# Substitutions in a minibinder against a retron HNH endonuclease

The target is the retron system putative HNH endonuclease from Phascolarctobacterium faecium.

Target sequence: MIYIKKQPCPSCLENYKSKRISSFKHMSLEEPNVKQELRISLLIEQGYVCAYCGSKIDETESIIEHIKCRQNYPELQLEYTNLICSCRGGSNKRSSNPQYPLHCDAHKGADDIPISPLTENCQELFVYDENGEIHDNDNHDAKKTIEVLNLNNKILQNRRKAAIAAYKYLNESDVNWAEELQKIYDNQEHHFKEFYFVLEYYIRNYKLQHY

Starting binder sequence: GGGDDDDAAREALERALFPLWERLVDILFDMYRSGAIESDPARAKALLRQFLTARQMLIAMGAMTPSVPQDDDDDVPIYRDLLRLAREVSGLAN

The predicted pose of the binder on its target:
């Protein structure tokens, strides 16, 4: 899960909200250009990664996610601070594999998460191992958040493990790990590396914490 | 009539029409996905007319801006088809 320091509400959304009657459904169906501008603002803000799992996302493969869902919090449906981008969470894989694990938005549904990308210290509340497992950092709310988002499913474990492997097999005697940590972000045009917060954790805790 | 009475009547009508439009969209999406547009054509025709009427009244009052939907969301193609069907059953040009 990434921490998102929310930028000011984009003008496209501010202008849309000034209408006498507005809703996220109306925006999606009657003002799709506004929705696309909003999506791009969120993607830039997040470095084109899913706010929950860190998978790469883009303008065509992403969901505008309500942290507080529209069903239970209709008053927050157009509040920029309640909006992030998420991956499809495996829902697009279910037609060919009905047992494909759902995660992120697709598993969360209408449930609340006690830890969100708005939580300033959220990245410190999760730990990762070399097998790509995620666990809470002795924090009950983080444990519940992992369960609601299904972040420790086998597909995500394998993908995080594969991302870690690129660093695990570097020759340690030739590596400046502080420099590698600085390279973890793909800074070209606001694109972060896939699973960058997992890789940051790995480098800090498995490479820089030697005895 | 005059200023304040016309504004109050318009606002009351908008508050009634917008939830109606939203509910008709939900019903029509369910019918479209289930094949009920084809299997229950009398009900579909009645709901499509009401949907278009509510939408066109909201546009005429300036509460909804008419636009051409873009293909940037999975629901937009369905909505475009529903608009086309609603215009056909109402005898309007696209």
């Amino acid at each position: 899960m990434i921490y998102i320091k929310k930028q000011p509400c984009p003008s496209c959304l501010e202008n849309y909200k000034s209408k006498r009657i507005s809703s996220f459904k109306h925006m999606s169906l009657e003002e799709p250009n506004v929705k696309q501008e909003l999506r791009i603002s969120l993607l830039i803000e997040q470095g084109y990664v899913c706010a929950y799992c860190g998978s790469k996302i883009d303008e065509t493969e992403s969901i505008i996610e309500h942290i507080k869902c529209r069903q239970n919090y209709p008053e927050l449906q157009l509040e920029y601070t309640n909006l992030i981008c998420s991956c499809r969470g495996g829902s697009n894989k279910r037609s060919s594999n009905p047992q494909y694990p759902l995660h992120c938005d697709a598993h969360k549904g209408a449930d609340d998460i006690p830890i969100s990308p708005l939580t300033e210290n959220c990245q410190e509340l999760f730990v990762y191992d070399e097998n790509g497992e995620i666990h809470d950092n002795d924090n009950h709310d983080a444990k519940k958040t992992i369960e609601v988002l299904n972040l420790n499913n086998k597909i995500l474990q394998n993908r995080r493990k594969a991302a870690i492997a690129a660093y695990k097999y570097l020759n340690e005697s030739d590596v400046n790990w502080a420099e590698e940590l600085q390279k973890i972000y793909d800074n070209q045009e606001h694109h972060f590396k896939e699973f960058y917060f997992v890789l940051e954790y790995y480098i800090r805790n498995y490479k820089l914490q030697h005895y | 009539g005059g200023g304040d009475d016309d504004d109050a009547a318009r606002e009351a009508l908008e508050r009634a029409l917008f939830p109606l439009w939203e509910r008709l969209v939900d019903i029509l999406f369910d019918m479209y996905r289930s094949g009920a547009i084809e299997s229950d054509p009398a009900r579909a025709k009645a709901l499509l007319r009401q949907f278009l009427t509510a939408r066109q009244m909201l546009i005429a009052m300036g509460a909804m801006t008419p636009s051409v939907p873009q293909d940037d969301d999975d629901d937009v193609p369905i909505y475009r088809d529903l608009l086309r069907l609603a215009r056909e059953v109402s005898g309007l040009a696209n």

All structures here are computed, and each outcome is a judgment of the predicted interface rather than a measurement.

## Trial 1

What happens when the binder's third helix takes Asp75Thr/Tyr79Trp? In silico, the variant greatly underperforms the starting design, which remains the parent sequence. Binder Asp75 only grazes target Leu29, whereas Tyr79 lies against target Leu29 and Glu30 and hydrogen-bonds to the latter. The variant cannot be placed reliably on the target. Perhaps the bulkier tryptophan cannot reproduce tyrosine's bond, though either substitution could be responsible.

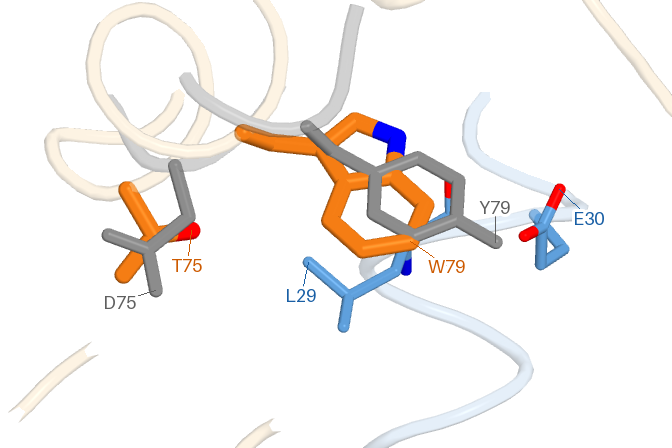
Asp75Thr/Tyr79Trp is shown by target Leu29 and Glu30, with old side chains in gray, new ones in orange and target residues in blue. In every panel, a dashed line is a polar contact in that particular model; the description keeps to bonds found in a majority of the models.

## Trial 2

Does Leu20Arg/Gln70Glu, in the first helix and the loop before the third, make a difference? It performs about like the parent sequence and is not kept. Binder position 20 has no lasting target contact with either side chain. Glu70 gives up glutamine's faint contact with target Pro32 and Asn33, while binder Val76 settles against Pro32.

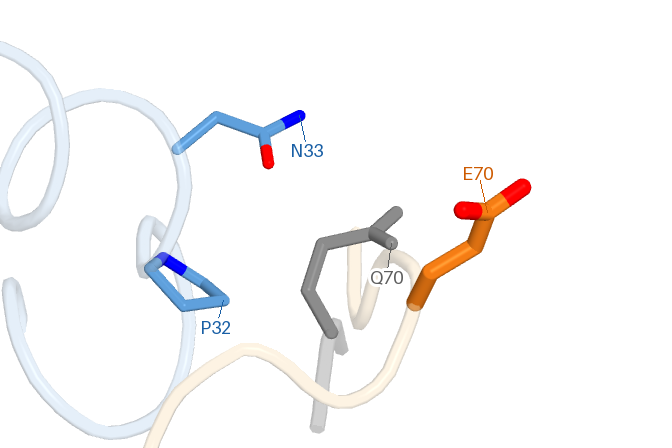
Gln70Glu is shown with target Pro32 and Asn33.

## Trial 3

How about two conservative substitutions, Phe29Tyr/Asp72Glu? This pair underperforms in silico. In the parent sequence, Phe29 on the first helix brushes target Leu29, and Asp72 in the loop rests on target Pro32. Adding just a hydroxyl and a methylene leaves the binder's placement uncertain, so there are no new contacts to explain the result.

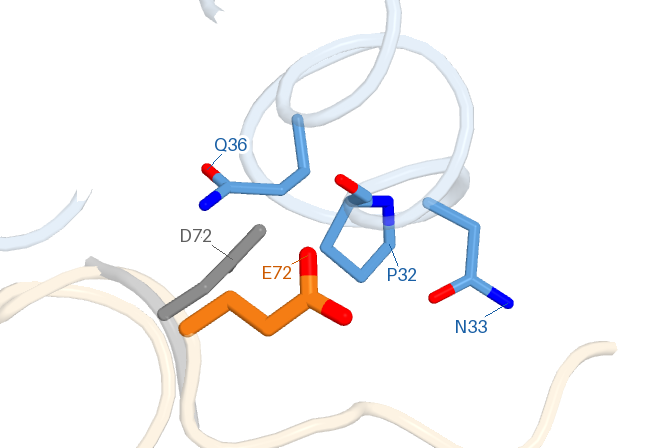
Asp72Glu is shown with target Pro32, Asn33 and Gln36.

## Trial 4

What would you expect from Asp72Asn/Pro77Lys, in the loop and third helix? It outperforms the parent sequence by a wide margin in silico and takes its place. Yet neither new side chain holds a contact with the target. Binder Val76 replaces residue 72 against target Pro32, while binder Met64 leaves target Glu30 and binder Asp73 loses its salt bridge to target Lys35.

These contacts do not explain the gain. Removing a proline may steady the helix, and a less negative binder may suit the target's nearby glutamates, but both ideas are inferences.

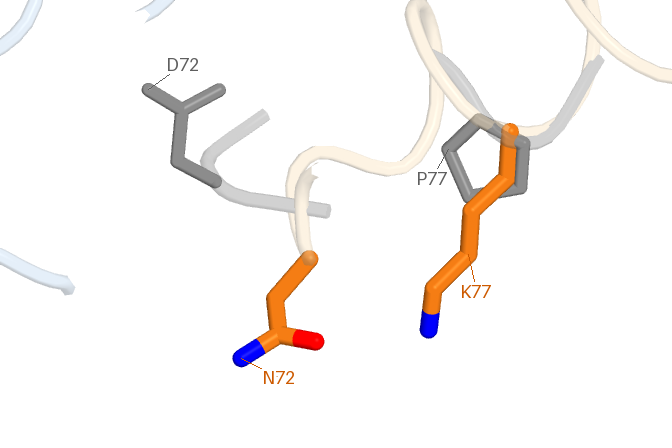
Asp72Asn/Pro77Lys is shown with the old binder laid onto the new pose, and no target residue near enough to draw.

## Trial 5

How does the first helix respond to Phe18Tyr/Asp26Leu? The variant underperforms badly in silico. Binder Phe18 normally nestles against target Ile21, Ser22, Ser23 and His26, and binder Asp26 forms a salt bridge with target Lys25. No dependable arrangement emerges for the variant. Leucine cannot pair with a charge, and tyrosine's hydroxyl may crowd a snug site, but the two effects cannot be separated.

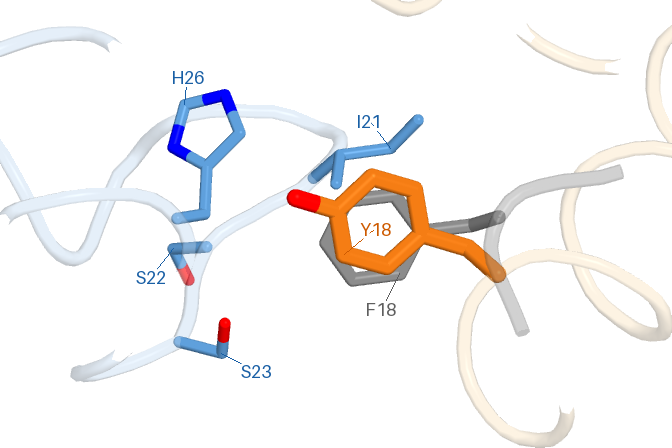
Phe18Tyr is shown with target Ile21, Ser22, Ser23 and His26.

## Trial 6

What if the loop carries Met64Gln/Ser67Arg? In silico, it far underperforms the parent sequence. Binder Met64 lies against target His26, and binder Ser67 skims target Glu30. Arginine could in principle pair with that glutamate, but the prediction yields no trustworthy complex. One possible cost is exchanging methionine's nonpolar surface for a polar amide.

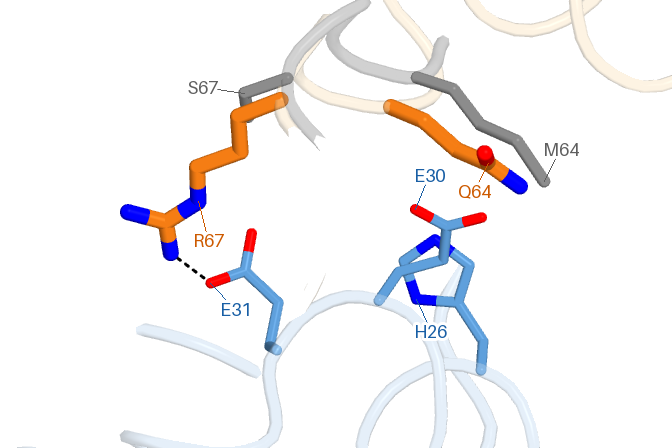
Met64Gln/Ser67Arg is shown with target His26, Glu30 and Glu31.

## Trial 7

Where does Met64Lys/Tyr79Leu lead? It underperforms severely in silico, and the binder's position becomes uncertain. Lysine puts a charge where methionine meets target His26, while leucine has no hydroxyl to offer target Glu30. Either change could account for the drop.

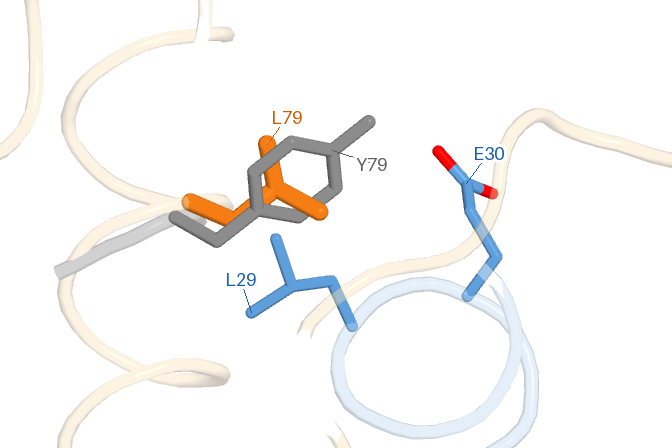
Tyr79Leu is shown by target Leu29 and Glu30, with the variant laid onto the earlier design's pose.

## Trial 8

How do two branched, nonpolar side chains fare in Arg10Val/Tyr79Ile? The design greatly underperforms in silico. Position 10, on the first helix, has no persistent target contact before or after. Ile79 still meets target Leu29 but loses both the packing and the hydrogen bond with Glu30. The binder shifts, its Trp21 leaving target His26 and Glu30 for Leu29. Suspicion therefore falls mainly on position 79.

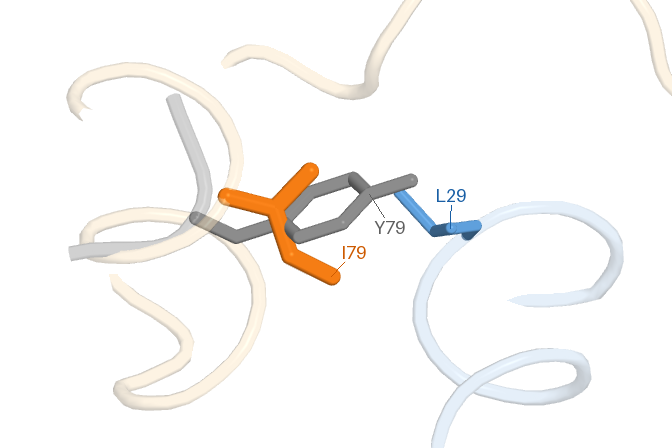
Tyr79Ile is shown by target Leu29, with the old binder laid onto the new pose.

## Trial 9

What if aromatic rings replace aromatic rings, as in Phe29Trp/Tyr79Phe? This variant also underperforms heavily in silico. Binder Trp29 reaches target Lys25 as well as Leu29, but binder Phe79 keeps only Leu29 and lets go of Glu30. The pose moves, drawing binder Phe18 off target Ser22 and Ser23. The tyrosine hydroxyl seems important, although the larger ring at position 29 could also drive the shift.

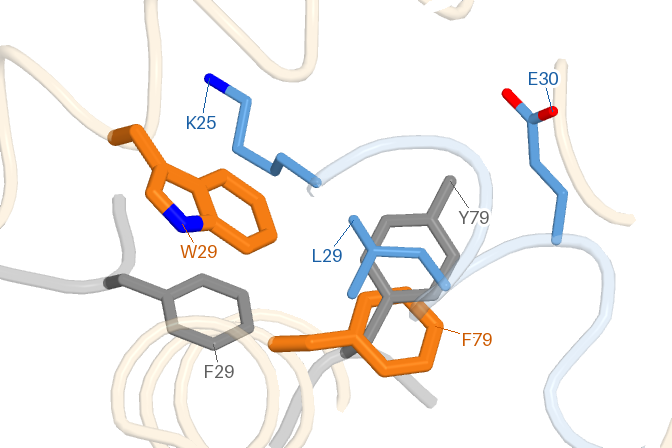
Phe29Trp/Tyr79Phe is shown with target Lys25, Leu29 and Glu30.

## Trial 10

What comes of turning two charges into amides with Asp26Asn/Arg55Gln? In silico, the result underperforms by a large margin. In the parent sequence, Asp26 pairs with target Lys25, and Arg55 on the second helix pairs with target Glu30. Both salt bridges dwindle to glancing contacts, suggesting that polarity cannot stand in for charge at one or both sites.

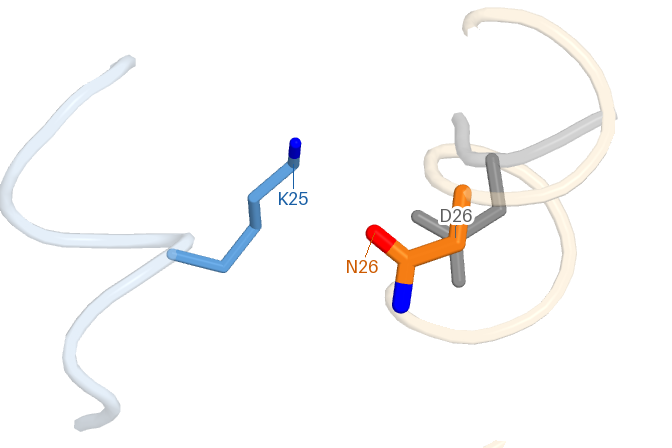
Asp26Asn is shown with target Lys25.

## Trial 11

And what of Phe18Thr/Glu22Gln, one helical turn apart? The pair sharply underperforms in silico, with no reliable docking. Threonine is probably too small to cover the target patch beneath binder Phe18. Binder Glu22 hydrogen-bonds to target Ser23 and lies along Lys25, where its negative charge may also help.

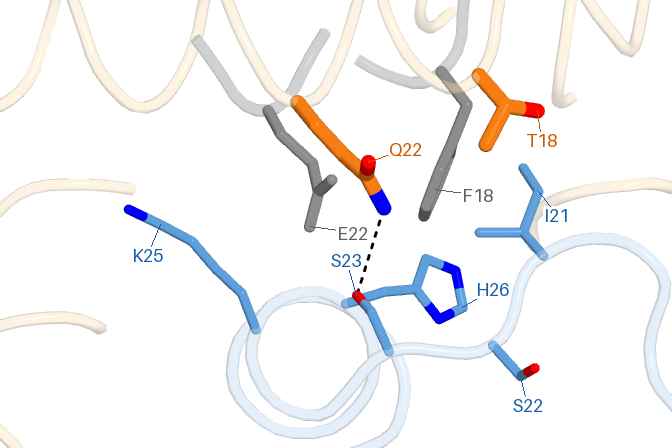
Phe18Thr/Glu22Gln is shown with target Ile21, Ser22, Ser23, Lys25 and His26.

## Trial 12

What does Glu14Met/Thr65Lys do in the first helix and the loop? It outperforms the parent sequence in silico and is carried forward. Met14 trades glutamate's salt bridge to target Arg20 for packing against Arg20 and Ile21, and binder Glu11 takes over the bridge. Where Thr65 only brushes target Glu30, Lys65 lies along target Glu31 and pairs with its charge. Either substitution could supply the gain.

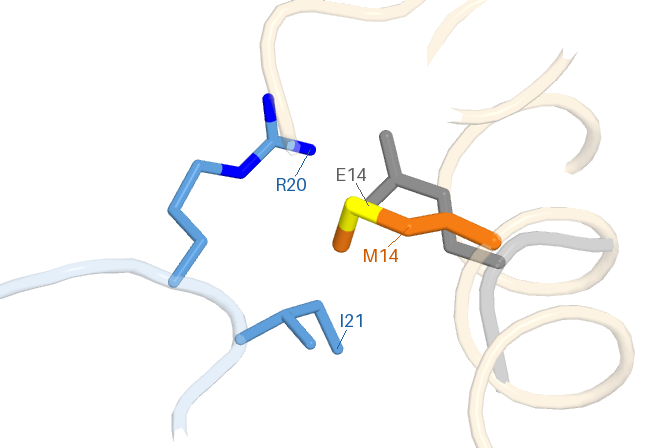
Glu14Met is shown with target Arg20 and Ile21.

## Trial 13

What happens if position 14 reverts, in Asp7Glu/Met14Glu? The variant is level with the parent sequence in silico and is not adopted. Binder position 7 makes no stable contact either way. Glu14 reclaims the salt bridge to target Arg20 from binder Glu11, so that arginine appears similarly served by either arrangement.

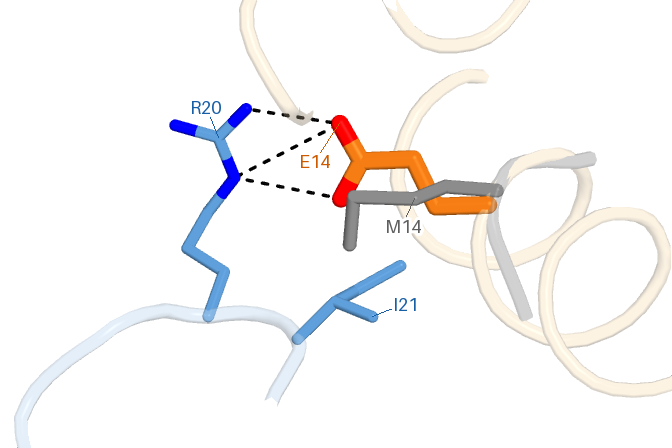
Met14Glu is shown with target Arg20 and Ile21.

## Trial 14

How does that reversion behave alongside a loop substitution, in Met14Glu/Asp71Ser? It roughly ties in silico, and the parent sequence stands. Glu14 again replaces binder Glu11 at target Arg20, and Ser71 rests on target Pro32 as aspartate does. Binder Trp21 and Pro69 lose some packing at no evident cost. Both reversions retain Lys65, which suggests that it matters more than Met14, though it is never tested alone.

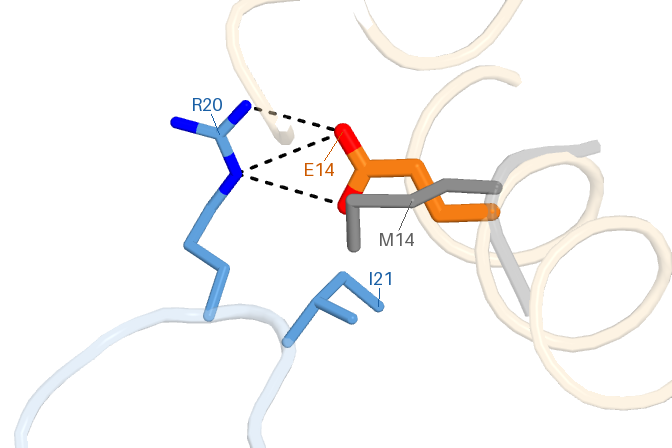
Met14Glu appears beside target Arg20 and Ile21.

## Trial 15

What do you predict for Glu22Leu/Tyr79His? It strongly underperforms in silico. Leu22 still touches target Ser23 and Lys25 but cannot form the hydrogen bond to Ser23. His79 keeps target Leu29 and loses Glu30, perhaps because it is shorter than tyrosine. Target Lys25 also switches its salt bridge from binder Asp26 to Asp75 and sits near the like charge of binder Arg33.

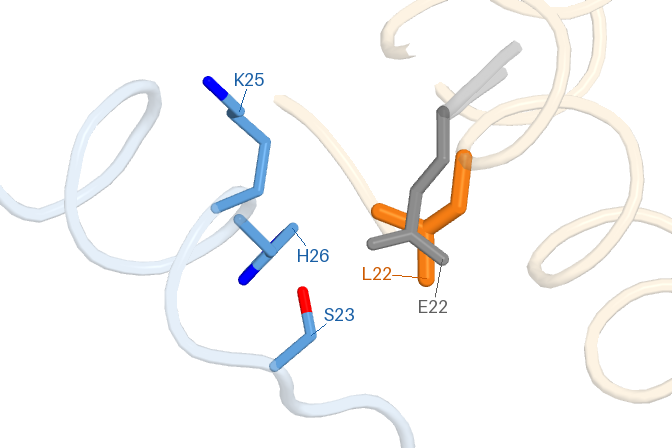
Glu22Leu is shown with target Ser23, Lys25 and His26.

## Trial 16

Does Asp6Ser/Leu83Ile, in the first and third helices, change anything? It about matches the parent sequence in silico and is set aside. Neither position engages the target consistently, before or after, which fits the result. Binder Trp21 loses touch with target Glu30 without an apparent penalty.

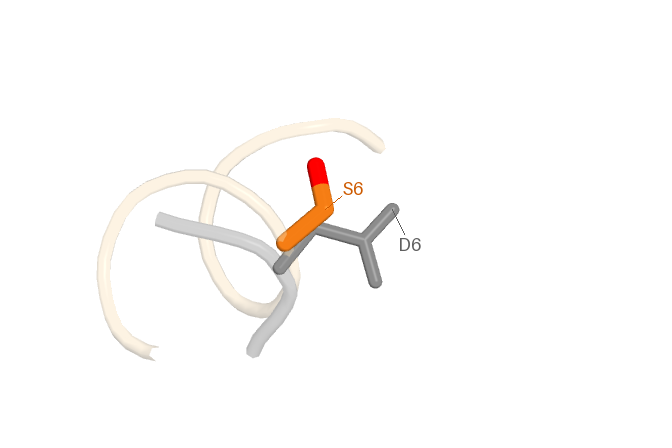
Asp6Ser is shown with no target residue near enough to draw.

## Trial 17

How do the loop substitutions Met64Phe/Gly91Ala fare? Performance in silico is essentially unchanged, so the parent sequence stays. Phe64 covers target His26 and Glu30, as Met64 now does, although binder Pro69 slips off target Leu29 and Glu30. Position 91 has no regular target partner. Set beside the glutamine and lysine variants, this hints that position 64 prefers a large nonpolar side chain.

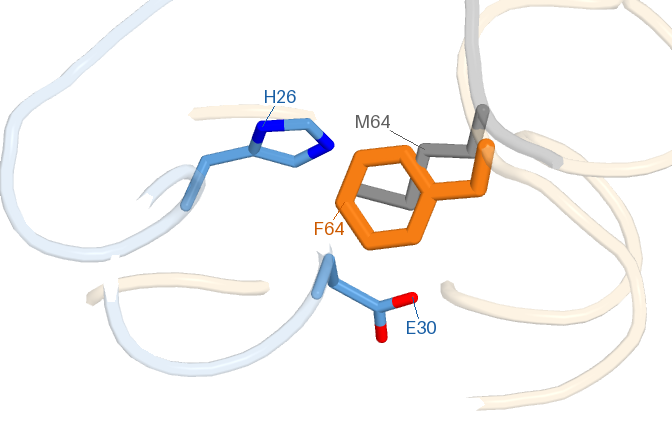
Met64Phe is shown with target His26 and Glu30.

## Trial 18

What follows from Phe18Met/Val76Trp? In silico, it far underperforms the parent sequence. Met18 retains target Ile21 and His26 but misses Ser22 and Ser23. Trp76 exchanges valine's close fit on target Pro32 for light contact with Ser28, Leu29 and Pro32, and binder Pro69 leaves target Leu29 and Glu30. Both replacements are hydrophobic, so shape probably matters at one or both positions.

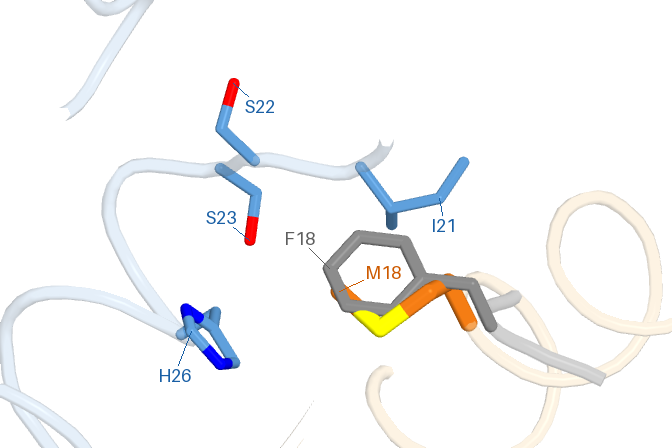
Phe18Met is shown with target Ile21, Ser22, Ser23 and His26.

## What the predictions favor

The best design comes from trial 12 and carries Glu14Met/Thr65Lys/Asp72Asn/Pro77Lys. It greatly outperforms the starting design in silico, and its interface is predicted with confidence.

Final binder sequence: GGGDDDDAAREALMRALFPLWERLVDILFDMYRSGAIESDPARAKALLRQFLTARQMLIAMGAMKPSVPQDNDDDVKIYRDLLRLAREVSGLAN

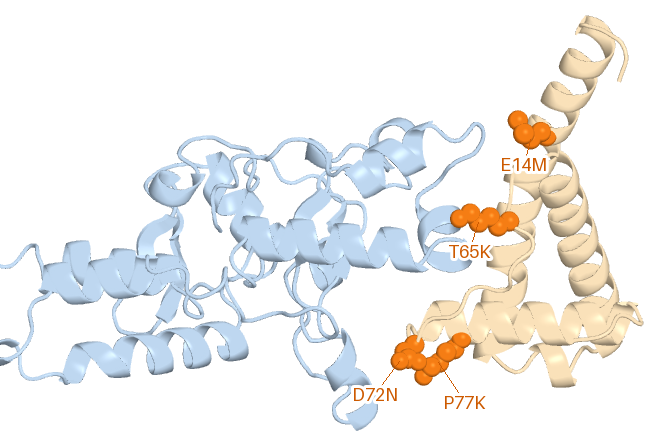
The final complex shows the target in pale blue and the binder in pale orange, with the Glu14Met/Thr65Lys/Asp72Asn/Pro77Lys side chains as orange spheres.

The predictions favor a binder that covers the target from Arg20 to Pro32. Because every trial pairs two substitutions, preferences at single positions remain inferences. Two aromatic binder residues appear central: Phe18, spread over target Ile21, Ser22, Ser23 and His26, and Tyr79, which lies on target Leu29 and hydrogen-bonds to Glu30. Every variant that replaces either one greatly underperforms in silico.

Around them, the models favor complementary polar groups. Binder Asp26 and Glu22 serve target Lys25 and Ser23, a glutamate at binder position 11 or 14 meets target Arg20, and binder Arg55 and Lys65 answer target Glu30 and Glu31. Methionine or phenylalanine suits binder position 64, and compact Val76 fits against target Pro32. Binder Asn72 and Lys77 are favored together despite lacking steady contacts.

For predicted binding, the changes to avoid are replacing Phe18 or Tyr79, removing the charges at positions 22, 26 and 55, and, less certainly, making position 64 polar or enlarging positions 29 and 76.